The target is the phosphohistidine phosphatase SixA from Arhodomonas aquaeolei.

Target sequence: MREVLVLRHAIAEDRDEAARLGVTDERRALTERGIRRMREVAAGLARVADPPARILHSPLRRAVETAELLAVVFPKARLVETRALAPGAGEAAVYEMLAQGEDGVAIVGHEPDLGEWLGSALGGRTGPAIPLKKAGSALVRFPGVPTPGRGGLRWLLPPRLARQLGET

Starting nanobody sequence: EVQLVESGGGLVQAGGSLRLFCAASGFTSGGGYQAWLRQAPGKRREWVALILSFGRTYYADSVKDRFTISRDNAKNTVSLQMNSLKPEDTAIYFCARYPYGQPMLWGQGTQVTVSS

This is the structural model for those sequences.
Amino acid sequence: MREVLVLRHAIAEDRDEAARLGVTDERRALTERGIRRMREVAAGLARVADPPARILHSPLRRAVETAELLAVVFPKARLVETRALAPGAGEAAVYEMLAQGEDGVAIVGHEPDLGEWLGSALGGRTGPAIPLKKAGSALVRFPGVPTPGRGGLRWLLPPRLARQLGET
Amino acid sequence: EVQLVESGGGLVQAGGSLRLFCAASGFTSGGGYQAWLRQAPGKRREWVALILSFGRTYYADSVKDRFTISRDNAKNTVSLQMNSLKPEDTAIYFCARYPYGQPMLWGQGTQVTVSS
Repeated sequence: MREVLVLRHAIAEDRDEAARLGVTDERRALTERGIRRMREVAAGLARVADPPARILHSPLRRAVETAELLAVVFPKARLVETRALAPGAGEAAVYEMLAQGEDGVAIVGHEPDLGEWLGSALGGRTGPAIPLKKAGSALVRFPGVPTPGRGGLRWLLPPRLARQLGET
Repeated sequence: EVQLVESGGGLVQAGGSLRLFCAASGFTSGGGYQAWLRQAPGKRREWVALILSFGRTYYADSVKDRFTISRDNAKNTVSLQMNSLKPEDTAIYFCARYPYGQPMLWGQGTQVTVSS
């Protein structure tokens, strides 16, 4: 069984405000609120997810910062940056990354890409997208190598509920 | 093999200051976060301060505004400035590094004792 923890990056600086300040979209950082809430989400995820061996993440700053905050509660996980999780890379690139290794993995990325990947994992080529809120997560379990249509959804967790789990 | 070595610990009176240093021996790739943790007798190891790869810093509520984490990438060092020390800050302090593609590395720790 191979588990994939799917996590959308946390709340980032507004796109228009970042542009006004001369910050590229790739360099938009998490907000102070986004960081605080992501720490709370990570605490909740630590109670319900087995520690992944790897945390794969998009190279965009908001995903890097989200993955680093997740790694605080999973200190044995290895951080791995990959363009497979960058916006527009396509679901096939994600499956290629997931085929590398046999251990549990977390992936940190963006909408709509993660929602499309999640739909593909559960329903195959025709699976409808299952969108995530910022800092929202899902756990998918595969019988073997992650393959479209072969995933079983263990849970889908909005950020508010993950934060409440960390409080207990 | 990469090793982390903490230094700068010792005995200090309440209200005093100490500066901890963490040096890496050997080569390691960059990336990931760097941190200080501590473990008081009979307690679990807890995060004290983090510095993320883009330079943002975070602190446990118990040390916020008293402790400052900083790094010097040219010297491959991380430090923790600890001001207004309290007896409850007594612990073994560990630095941690999270090199890309590798598990987290931990040092052996340095003792900080704050007398009342």

None of these binders has been made or assayed; all structures and binding effects are predictions.

What does Y98R do in the binder's CDR3 (numbering each chain sequentially), where tyrosine lies against the target's A71, A77 and L79 and hydrogen-bonds to the A77 backbone?

Computed binding goes up, and this variant becomes the baseline for the next step. Arginine hydrogen-bonds to the target backbone at A71, F74, P75 and A77. A slimmer polar side chain may suit the carbonyls of this helix end and loop better than a rigid ring.

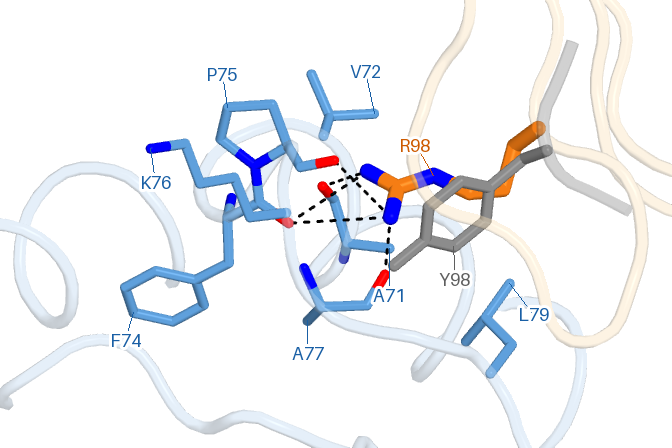
Y98R, with the old side chain gray, the new one orange, and target residues including A71, F74, P75 and A77 blue. In every panel, a dashed line is a polar contact in that particular model; the discussion ignores those that don't recur across predictions.

The binder's G32, in CDR1, only grazes target E68. What follows from G32H?

The replacement is predicted to be advantageous and is kept. Histidine hydrogen-bonds to E68 and rests against it and target L79, probably filling space that glycine leaves empty.

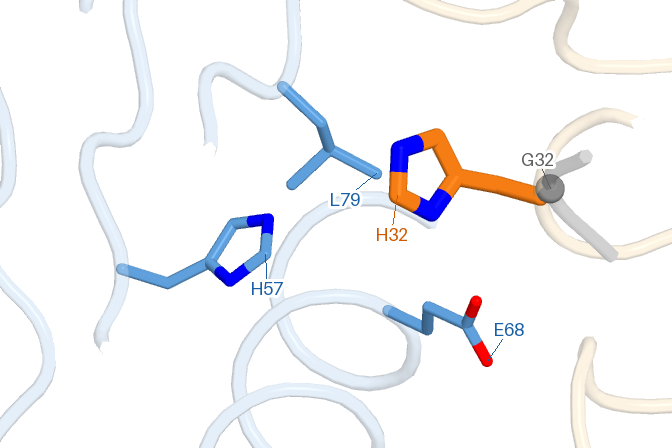
G32H beside target H57, E68 and L79.

In CDR2, S53 hydrogen-bonds to target E68 through both backbone and side chain. How does S53Y fare?

Computed binding holds level, so serine stays. The backbone bond survives, while the side-chain bonds to E68 from binder positions 53 and 32 disappear. New E68 contacts from the binder's Y33 and L52 may compensate.

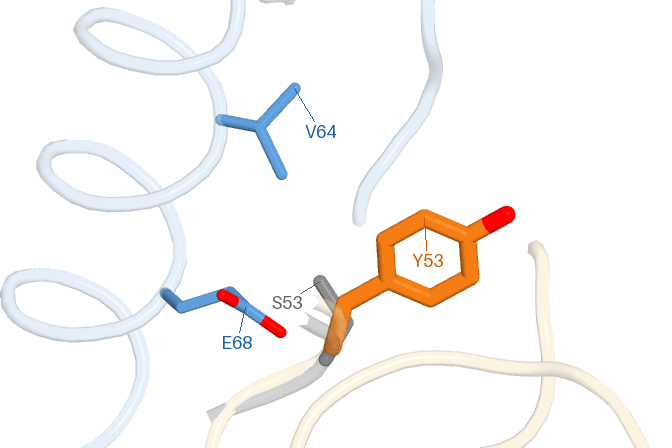
S53Y near target V64 and E68.

What if Y33G and F54V come together? In CDR1, Y33 covers target E68, A71 and V72; in CDR2, F54 leans on target R61 and V64.

Computed binding goes down sharply, and the pair is discarded. Both smaller residues hardly reach the target, and the binder's L50 loses V72. Stripping aromatic cover from this helix is the likely cause, though the blame cannot be divided between the replacements.

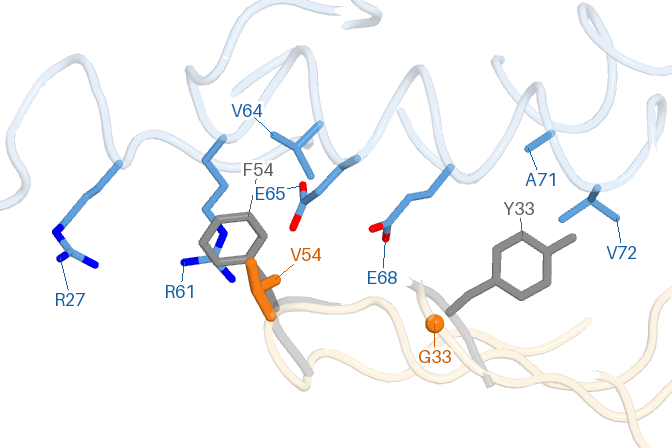
Y33G and F54V along target R61, V64, E68, A71 and V72.

Does F54Y alone, at the same binder ring facing target R61 and V64, make a difference?

It is predicted to be tolerated, without gain, and F54 remains. Tyrosine keeps the same partners, suggesting that the ring does the work and the hydroxyl adds little.

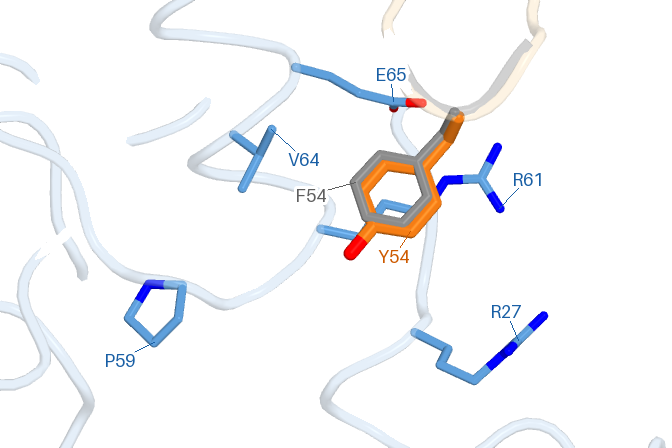
F54Y with target R61 and V64.

The binder's L52, in CDR2, nestles against target E65 and L69. What comes of L52K?

This step is predicted to be severely damaging, and leucine is retained. The variant cannot be placed reliably on the target, so no contacts explain the result. Conceivably, burying a charge beside L69 costs more than pairing with E65 could repay.

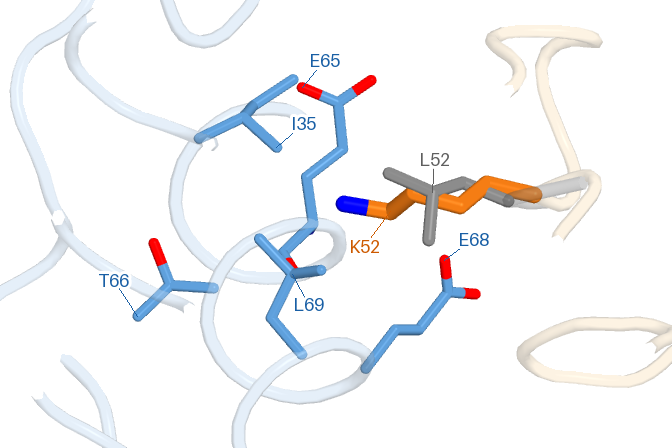
L52K, superimposed on the baseline's pose, near target E65, E68 and L69.

How does the binder respond to Y58S, at a CDR2 tyrosine resting on target I35?

Computed binding goes up, and S58 enters the baseline. Serine trades the I35 contact for a hydrogen bond to target R39. A compact hydroxyl side chain seems to fit beside this arginine better than a bulky one.

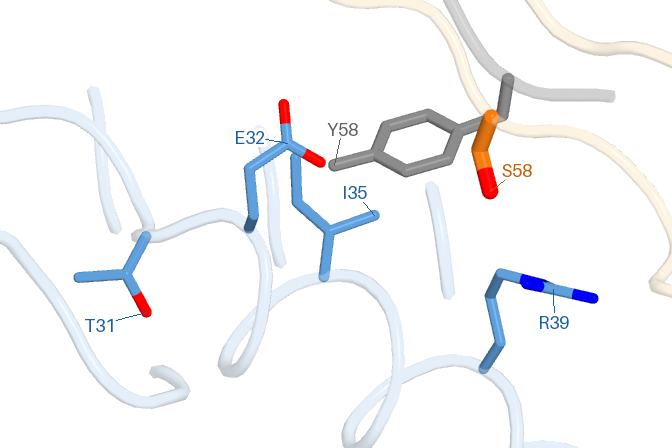
Y58S beside target I35 and R39.

Binder H32 hydrogen-bonds to target E68 and touches L79, while Y59 in CDR2 bonds through its backbone to target R39. What do H32Y and Y59E do together?

The pair is predicted to be advantageous, and both are carried forward. Y32 hydrogen-bonds to target H57 and spreads across H57, V64, E68 and L79, whereas E59 scarcely meets R39. The binder also gains backbone bonds from Y33 to E68 and from G101 to L79. The broader reach of Y32 is a plausible cause, but this step does not isolate it.

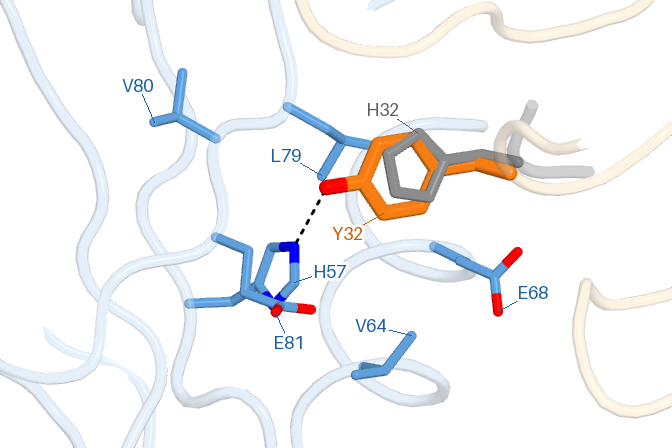
H32Y among target H57, V64, E68 and L79.

With Y32 spanning that patch, what about Y32T plus R56N? The binder's R56, in CDR2, bonds to the target's L30 backbone and touches I35, close to the similarly charged R61.

Computed binding goes down, so neither is adopted. T32 keeps target E68 and L79 but loses H57 and V64. N56 keeps I35 and swaps the L30 bond for one to target E65. Either loss could outweigh the relief from charge repulsion.

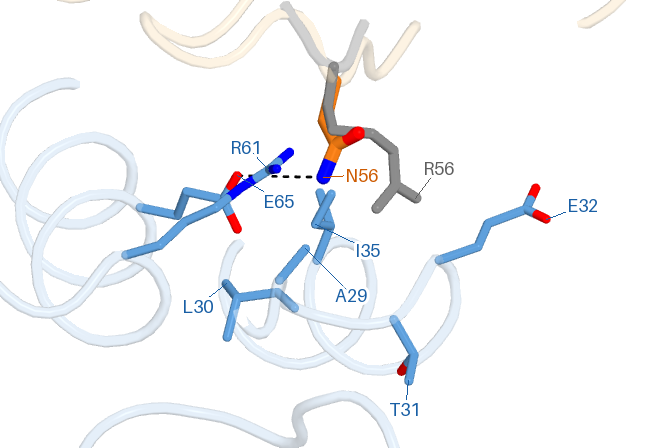
R56N near target L30, I35, R61 and E65.

What happens with Y32L alone, again replacing the binder ring that contacts target H57, V64, E68 and L79?

A large drop in computed binding leaves the baseline as it is. Leucine finds no stable contact, and the binder's Y33 and L52 lose interactions with E68. Hydrophobicity alone appears insufficient here without a flat ring or polar tip.

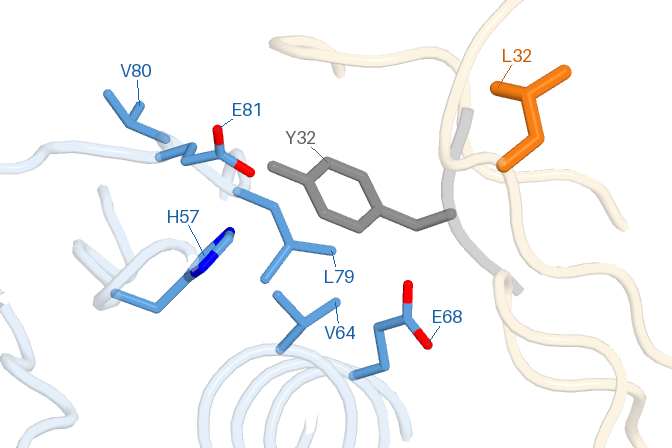
Y32L facing target H57, V64, E68 and L79.

Binder S53 still holds target E68 by backbone and hydroxyl. Does S53H matter?

The replacement is predicted to be tolerated but is not taken up. Histidine retains only the backbone bond, as tyrosine does, which suggests the serine hydroxyl is dispensable.

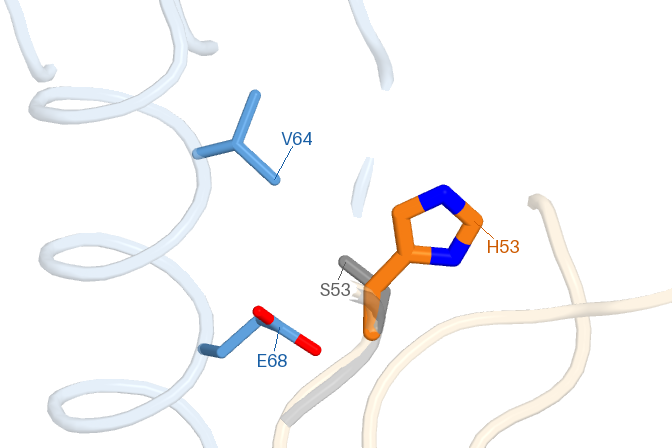
S53H next to target V64 and E68.

In CDR3, R98 bonds to the target backbone at A71, F74, P75 and A77, and Q102 merely brushes target A77 and R78. What is the effect of R98S with Q102Y?

Computed binding is essentially unchanged, and the baseline stands. S98 loses those bonds, binder G101 loses its bond to target L79, and Y102 remains peripheral. The contacts do not explain why this costs so little. Perhaps the earlier gain at position 98 owes something to removing tyrosine, or Y102 compensates in an unseen way.

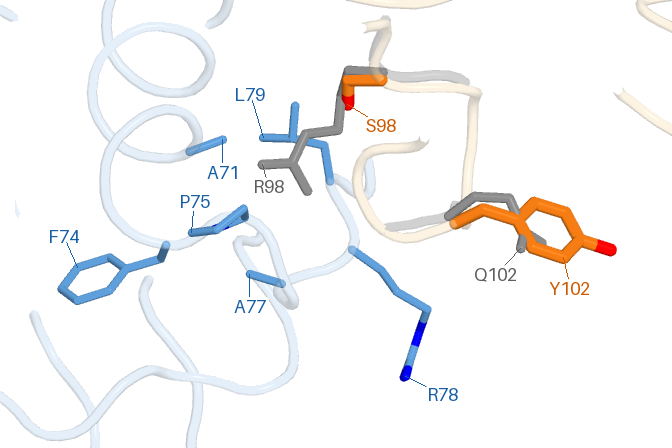
R98S and Q102Y near target A71, P75, A77, R78 and L79.

How does Y32R turn out, given that the binder's tyrosine bonds to target H57 and lies over V64, E68 and L79?

It is predicted to be damaging, and tyrosine stays. Arginine keeps a bond to H57 and forms a salt bridge with E68, but no longer lies against H57 or V64, and nearby binder residues lose contacts. Charge pairing apparently cannot make up for the ring's fit.

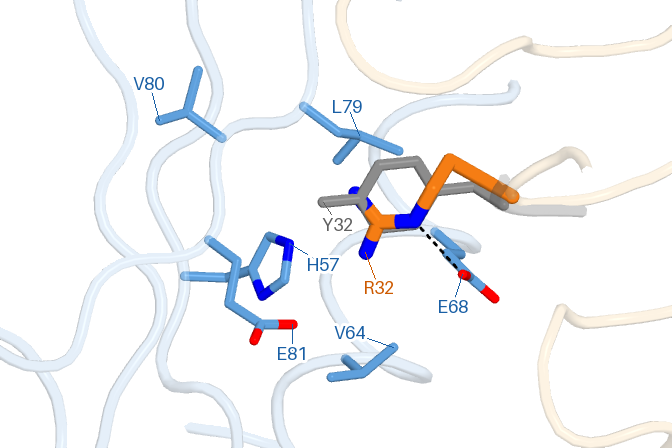
Y32R among target H57, V64, E68 and L79.

What does F54Y do on the present baseline, where binder F54 still meets target R61 and V64?

Once more computed binding hardly moves, and phenylalanine is retained. The contacts are the same, consistent with either ring serving equally.

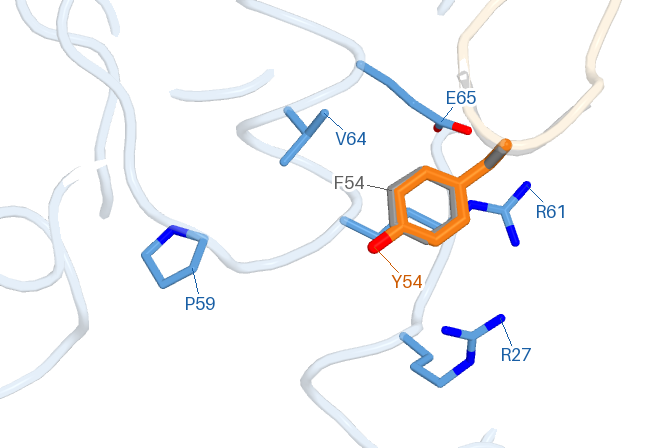
F54Y alongside target R61, V64 and E65.

Binder R56 bonds to the target's L30 backbone and touches I35, and S58 bonds to target R39. What results from R56M with S58T?

The pair is predicted to be tolerated, and the baseline does not change. Methionine keeps I35 while shedding both the L30 bond and the like charge near target R61. Threonine keeps the R39 bond and adds contact with I35 and R39, and binder D61 gains a salt bridge to R39. Gains and losses may cancel.

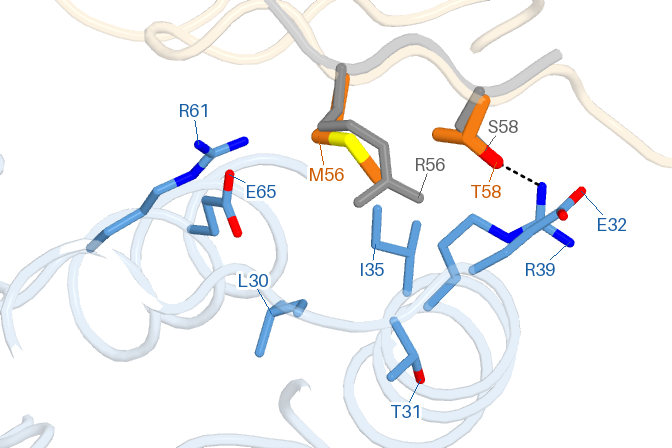
R56M and S58T near target L30, I35, R39 and R61.

The best design overall carries G32Y (by way of histidine), Y58S, Y59E and Y98R. Its computed binding is far above that of the start, and its interface is modelled with confidence.

Final sequence: EVQLVESGGGLVQAGGSLRLFCAASGFTSGGYYQAWLRQAPGKRREWVALILSFGRTSEADSVKDRFTISRDNAKNTVSLQMNSLKPEDTAIYFCARRPYGQPMLWGQGTQVTVSS

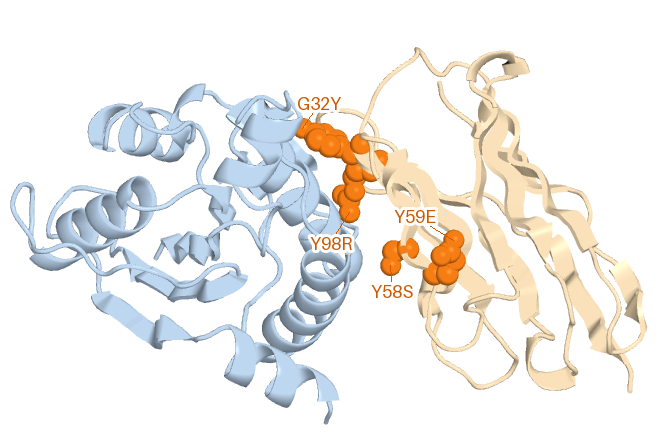
The final complex, with the target pale blue, the binder pale orange and side chains that differ from the start as orange spheres.

Against this target, the predictions favor covering the helix from R61 to V72 with aromatic and aliphatic side chains. On the binder, that means tyrosine at 32, reaching target H57 and L79, together with Y33, leucine at 52 and either phenylalanine or tyrosine at 54, while framework W47 and L50 meet target V72. They also favor a small hydroxyl residue at binder position 58, facing target R39. CDR3 follows the target from P75 to L79, largely through bonds to its backbone; arginine is preferred to tyrosine at 98, although serine is tolerated alongside Q102Y. Binder position 53 is permissive, and 56 accepts methionine alongside S58T.

The predictions disfavor lysine at binder position 52, leucine or arginine at 32, the pairing of Y32T with R56N, and removing the rings at 33 and 54 together.